The target is a bacterial EthD domain-containing protein.

Target sequence: MAEDSAANSQIVLNVLYNEPTDPAAFEAYYAQTHLPLVDKIAGLANAVLIKGLPNPDGSKPAFYRIAQLYFDSAEQMAASMGSPEGQAAVADLANFATGGVTVVAGTTT

Starting nanobody, numbered sequentially along the chain: QLQLVESGGGLVQAGGSMRLSCAASRNDDFAFMGWHRQAPGKQRELVAKIIVIFTFYADSVKGRFTISRDNTKNTVYLQMNSLKVEDTAVYYCAAKLFGAKDPYWGQGTQVTVSS

Predicted complex (target, then binder):
């Protein structure tokens, strides 16, 4: 019998960054300013930071970077992202994410 | 040049409802769109804003006001319910492009709540 995967499910907030107008400026701001704000958010179970790889033909990936923020429940995600620290991190996206951002929340299966 | 066009303001009785709209003149990918207000003799204050998928509200309007966004029209709405006399103000639409230093502002629309 397969294990009940719902007992191990987590909420994942996927932050998908489009190609910025200046990748070097994006990376500097991301490391020096944005990620410290994210670190202040309480209640994250985990965070995974992903930089897109070139496609095999050398073309740019569909997304420049992906951040995956893990939470143990939808209630915890709402509390974390609704907090002053969560609000500050979300508001900061406007300051450096020049290519725009797509956000998708989901559950692991 | 980006322009923000507000509509929907006017006079309403306390306890009533009103919906404000703000349309952007360009189909830009805005980092946020939202509403601020300025009452007579007071500083302009945040009412509500949408950043990507997240909504944020001033404490004074939580549970009464709802902000929403129609990305296909670059339009943001403010649904104001259970209006109080202290909600009387000029309401300004704001929008910010990703990477911009400052937001753009509409000219404002008057909301007057009578007792």
């Amino acid at each position: 019998m397969a294990e009940d995967s719902a007992a191990n499910s987590q909420i994942v907030l996927n932050v998908l960054y489009n190609e910025p107008t200046d990748p070097a400026a994006f990376e500097a701001y991301y490391a020096q300013t944005h990620l410290p704000l994210v670190d202040k958010i309480a209640g994250l179970a985990n965070a995974v930071l992903i930089k897109g790889l070139p496609n095999p033909d050398g073309s740019k990936p569909a997304f420049y970077r992906i951040a995956q923020l893990y939470f143990d429940s939808a209630e915890q995600m709402a509390a974390s992202m609704g907090s002053p620290e969560g609000q500050a991190a979300v508001a900061d996206l406007a300051n450096f994410a020049t290519g725009g951002v797509t956000v998708v929340a989901g559950t692991t299966t | 040049q980006l322009q923000l066009v507000e509509s929907g303001g006017g006079l309403v009785q306390a306890g009533g409802s009103m919906r404000l709209s703000c349309a952007a003149s360009r189909n830009d990918d805005f980092a946020f769109m939202g509403w601020h207000r300025q009452a007579p003799g007071k500083q302009r204050e945040l009412v509500a804003k949408i950043i990507v998928i997240f909504t944020f509200y001033a404490d004074s309007v939580k549970g009464r006001f709802t902000i929403s966004r129609d990305n296909t029209k670059n339009t943001v709405y403010l649904q104001m319910n259970s209006l109080k006399v202290e909600d009387t103000a000029v309401y300004y639409c704001a929008a910010k492009l990703f990477g911009a230093k400052d937001p753009y502002w509409g000219q404002g629309t008057q909301v007057t709540v009578s007792s």

All structures and binding outcomes here are computed by a model, and none has been measured.

## Trial 1: Ala31Val

Ala31Val, in the binder's CDR1, is a large predicted loss against the starting design, which remains the working design. Ala31 rests against the target's Ala94, whereas the valine variant cannot be placed on the target with confidence. The spot probably has room for a methyl group but not a branched side chain.

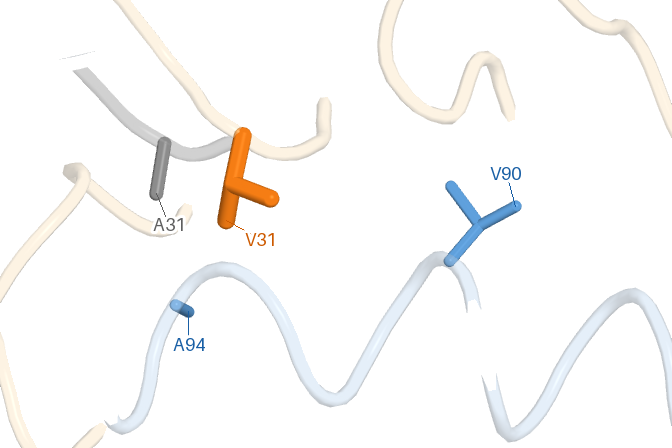
Ala31Val near the target's Val90 and Ala94, with the old side chain in gray, the new one in orange and target residues in blue. In every panel, a dashed line is a polar contact in that particular model; a bond that most other predictions lack is treated as absent in the text.

## Trial 2: Ile53Leu

Ile53Leu, in CDR2, ranks lower and is dropped. Ile53 lies against the target's Val103, and with leucine the model finds no reliable binding arrangement. Both side chains are hydrophobic and equal in size, so the position of the branch may be what matters.

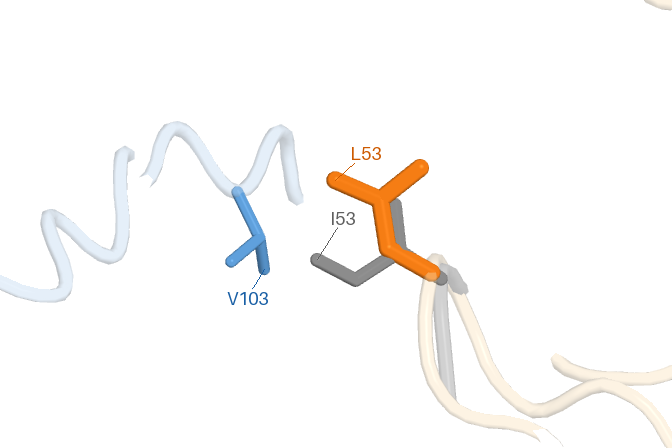
Ile53Leu beside the target's Val103.

## Trial 3: Phe98Trp

Phe98Trp, in CDR3, is computed to be favorable and enters the working design. Both rings touch the same target residues: Leu93 and Ala94 in a helix, Ala97, Thr98 and Gly100 in a loop, and Val101 in a strand. The larger indole plausibly covers this mostly nonpolar patch more fully.

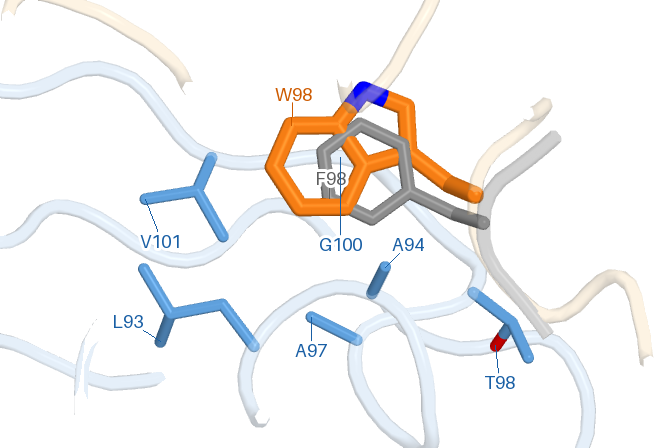
Phe98Trp with the target's Leu93, Ala94, Ala97, Thr98, Gly100 and Val101.

## Trial 4: Gly99Thr

Gly99Thr, in CDR3, ranks about level with the working design and is not kept. The backbone of Gly99 forms a hydrogen bond with that of the target's Ala94, while threonine leans on the target's Thr98 instead. One interaction may roughly make up for the other.

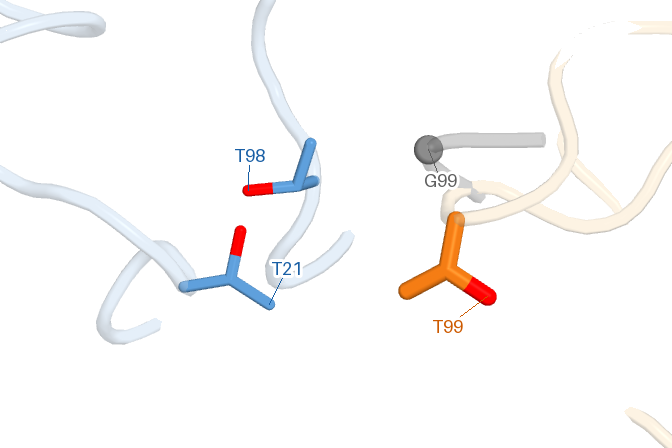
Gly99Thr near the target's Thr21 and Thr98, with the old binder laid onto the new pose.

## Trial 5: Phe54His and Ala100Leu

With Phe54His in CDR2 and Ala100Leu in CDR3, the binder is far less likely to bind, by the model, and neither mutation is kept. Phe54 sits among the target's Leu13, Met81, Val90 and Val103, and Ala100 grazes the target's Ala94. The variant yields no dependable complex. Polar histidine probably suits that hydrophobic cluster poorly, but this trial cannot separate the two mutations.

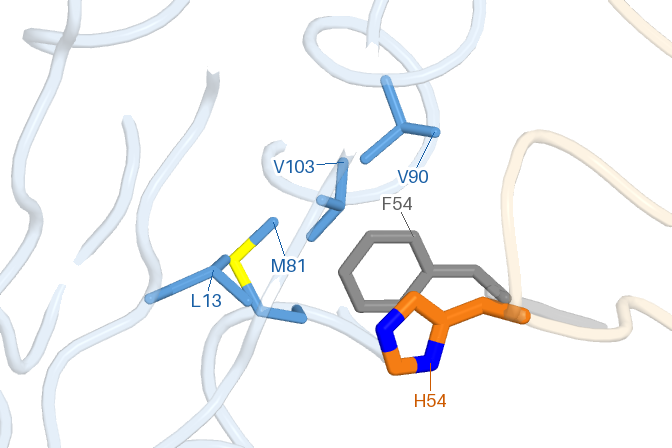
Phe54His laid onto the earlier design's pose, with the target's Leu13, Met81, Val90 and Val103.

## Trial 6: Asp102Glu

Asp102Glu, in CDR3, is computed to be about neutral, so aspartate stays. Neither side chain makes lasting contact with the target, and lengthening an acidic residue here seems to matter little.

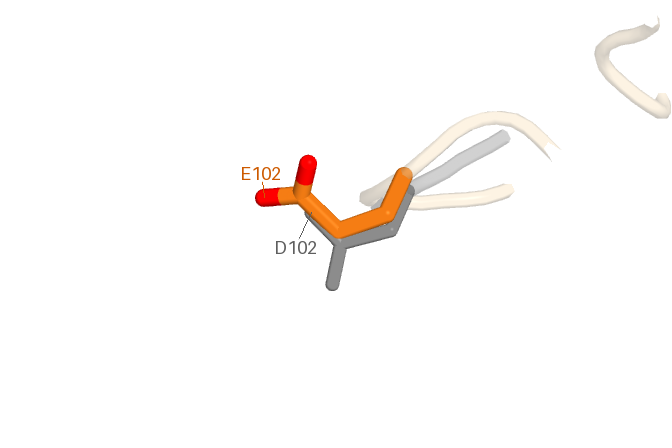
Asp102Glu, with no target residue near enough to draw.

## Trial 7: Phe54Gly

Phe54Gly ranks far lower and is discarded. Glycine gives up the ring's contacts with the target's Leu13, Met81, Val90 and Val103. Its CDR2 neighbors also change partners: Ile53 picks up the target's Met81 and Val90, Phe56 trades the target's Val90 for Gly82, and Ile51 loses the target's Ala91. This rearrangement apparently cannot replace a large hydrophobic side chain at position 54.

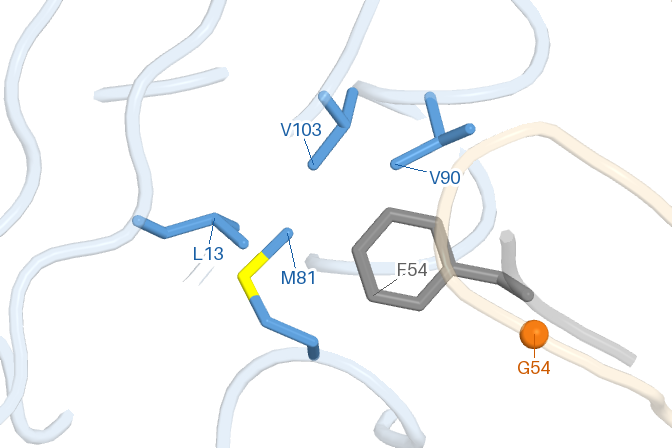
Phe54Gly with the target's Leu13, Met81, Val90 and Val103.

## Trial 8: Lys96Trp

Lys96Trp, in CDR3, is computed to be strongly unfavorable and is set aside. Lys96 lies against the target's Ala94 and hydrogen bonds to its Asn95, while tryptophan holds no consistent contact. A bulky, rigid ring may be hard to accommodate at this end of the loop.

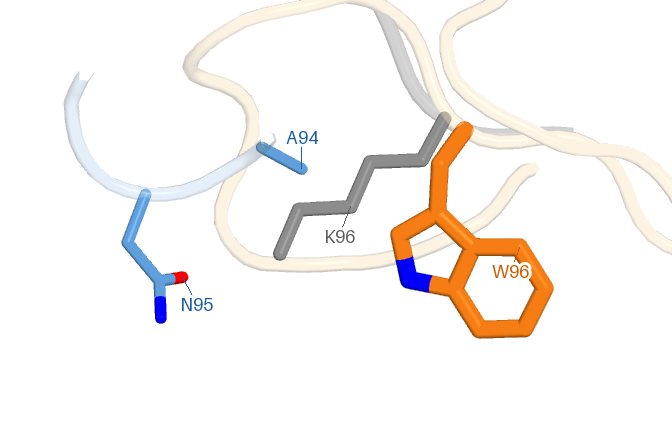
Lys96Trp near the target's Ala94 and Asn95.

## Trial 9: Phe32Glu and Lys96Leu

Phe32Glu in CDR1 and Lys96Leu in CDR3 together give a predicted gain, and both join Trp98 in the working design. Binder position 32 has no stable target contact before or after. Leu96 only brushes the target's Ala94 and lacks lysine's hydrogen bond to Asn95, so that bond appears dispensable here. The contacts do not explain the gain, and neither mutation can be credited alone.

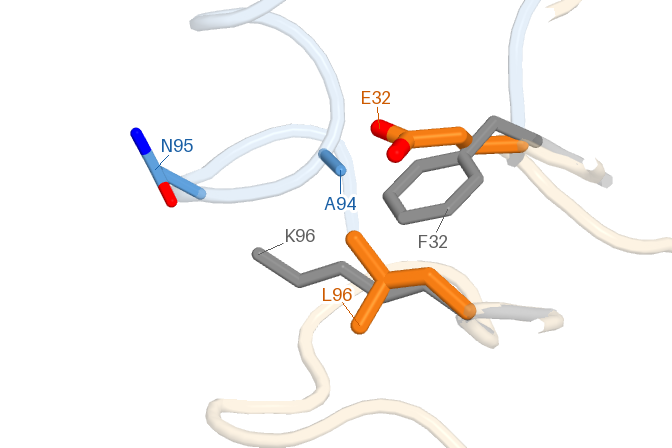
Lys96Leu and Phe32Glu, with the target's Ala94 and Asn95.

## Trial 10: Leu97Arg

Leu97Arg, in CDR3, leaves the ranking essentially unchanged and is not carried forward. Neither residue engages the target consistently, which may be why a charge can stand in for a hydrophobic group.

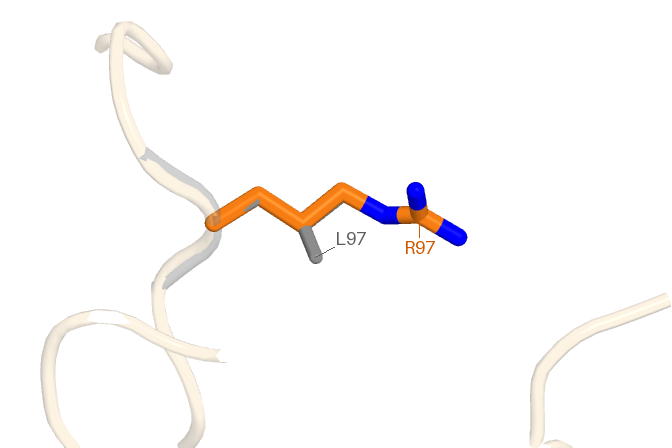
Leu97Arg, with no target residue within drawing range.

## Trial 11: Asp28Ile

Asp28Ile, in CDR1, brings a large predicted loss, so Asp28 stays. Neither residue has a persistent target contact, leaving the result unexplained by the interface. Aspartate often supports turns, and isoleucine might alter the loop's shape.

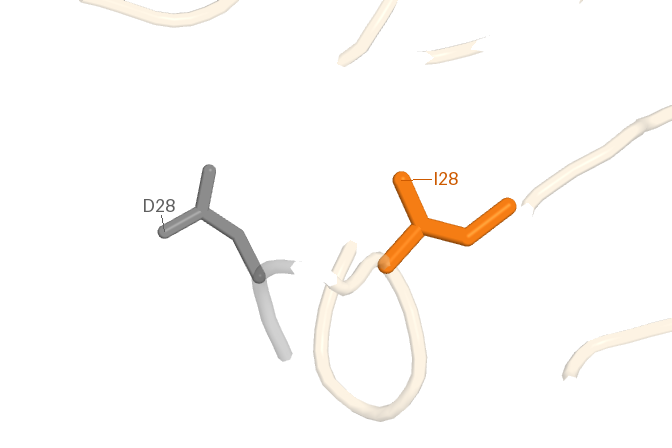
Asp28Ile, with the old binder laid onto the new pose and no target residue close enough to show.

## Trial 12: Val52Tyr

Val52Tyr, in CDR2, makes the binder much less likely to bind, by the model, and is dropped. Val52 meets the target's Val103, but the tyrosine variant has no trustworthy placement. The phenol ring is probably too large for the space beside this target strand.

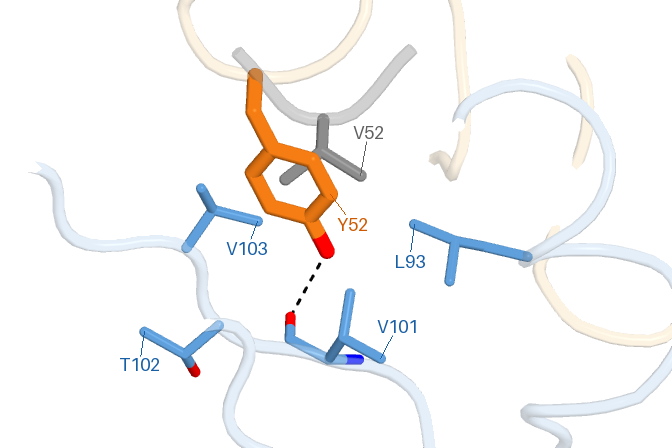
Val52Tyr with the target's Leu93, Val101, Thr102 and Val103.

## Trial 13: Phe56Tyr

Phe56Tyr, in CDR2, ranks higher and becomes part of the working design. Phe56 contacts the target's Gln87 and Val90. Tyrosine keeps Gln87, gives up Val90 and forms a hydrogen bond to the backbone of the target's Met81, presumably through its hydroxyl. The binder's Phe54 also loses touch with the target's Val103. The new bond seems to outweigh the lost packing.

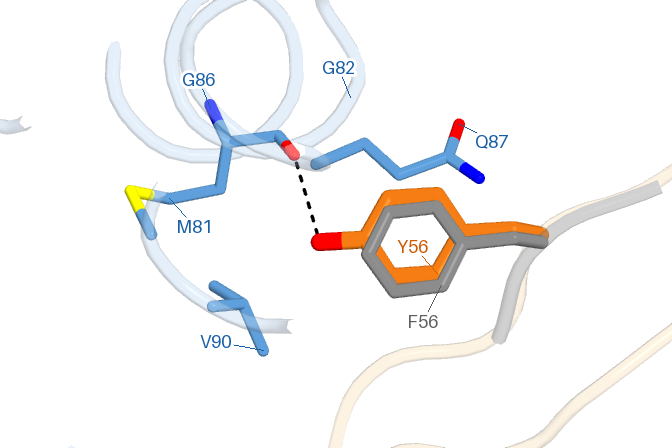
Phe56Tyr with the target's Met81, Gly82, Gly86, Gln87 and Val90.

## Trial 14: Leu96Tyr

Leu96Tyr is computed to be unfavorable, and leucine is retained. Leucine's light touch on the target's Ala94 disappears, and tyrosine makes no lasting contact in its place. Together with Lys96Trp, this suggests that large aromatic residues fit position 96 poorly.

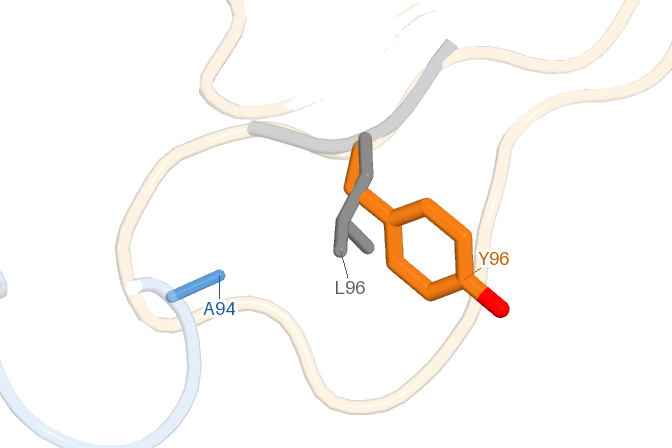
Leu96Tyr near the target's Ala94.

## Trial 15: Ala100Phe

Ala100Phe gives no clear predicted gain or loss and is not adopted. Like alanine, phenylalanine only skims the target's Ala94, so the added ring apparently finds little surface to cover.

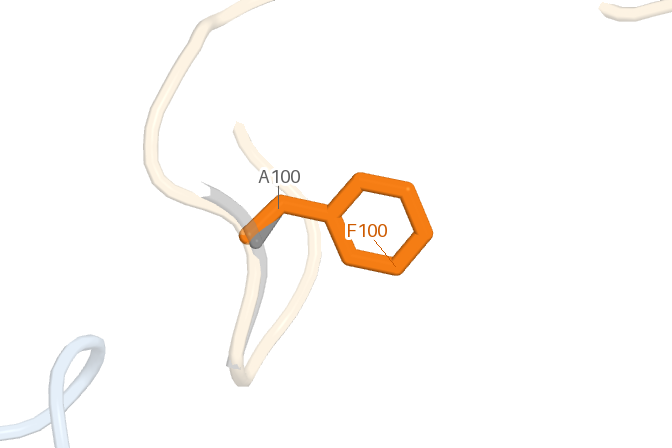
Ala100Phe, with no target residue near enough to appear.

## Trial 16: Ala100Gly

Ala100Gly ranks about the same as the working design, which keeps alanine. The marginal contact with the target's Ala94 persists with glycine. Since both a ring and the absence of a side chain are tolerated, this position probably contributes little.

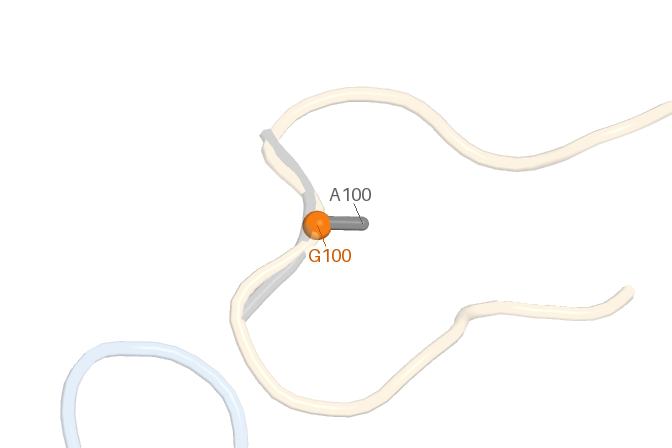
Ala100Gly, with no target residue close enough to include.

## The final design

The best design of the series carries Phe32Glu, Phe56Tyr, Lys96Leu and Phe98Trp. It ranks far higher than the start, and its interface is predicted with confidence.

Final sequence: QLQLVESGGGLVQAGGSMRLSCAASRNDDFAEMGWHRQAPGKQRELVAKIIVIFTYYADSVKGRFTISRDNTKNTVYLQMNSLKVEDTAVYYCAALLWGAKDPYWGQGTQVTVSS

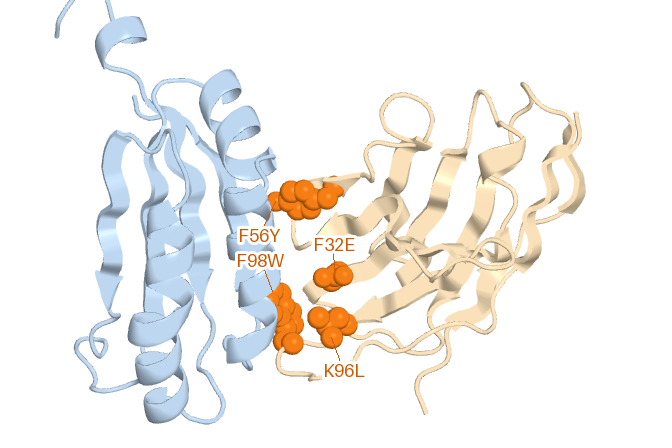
The final complex, with the target in pale blue, the binder in pale orange and the side chains that differ from the start as orange spheres.

## What this target wants from a binder

The predictions favor a mostly hydrophobic interface carried by CDR2 and CDR3. In CDR2, they favor phenylalanine at 54 against the target's Leu13, Met81 and Val90, and tyrosine at 56, which touches the target's Gln87 and hydrogen bonds to its Met81 backbone. Beta-branched Val52 and Ile53 suit the target's Val103. Ile51, which is never varied, covers the target's Val90 and Ala91.

In CDR3, the model prefers tryptophan at 98, spread over the target's surface from Leu93 to Val101. The target's Ala94 takes a backbone hydrogen bond from Gly99, though threonine ranks similarly without it, and is met from CDR1 by the small Ala31. Glu32 and Leu96 are favored as a pair.

In the binder, the predictions argue against removing the ring at 54, adding bulk at 31 or 52, using leucine at 53 and placing large aromatics at 96. They also disfavor isoleucine at 28, despite its lack of target contact. The single mutations tried at 97, 100 and 102 make little predicted difference.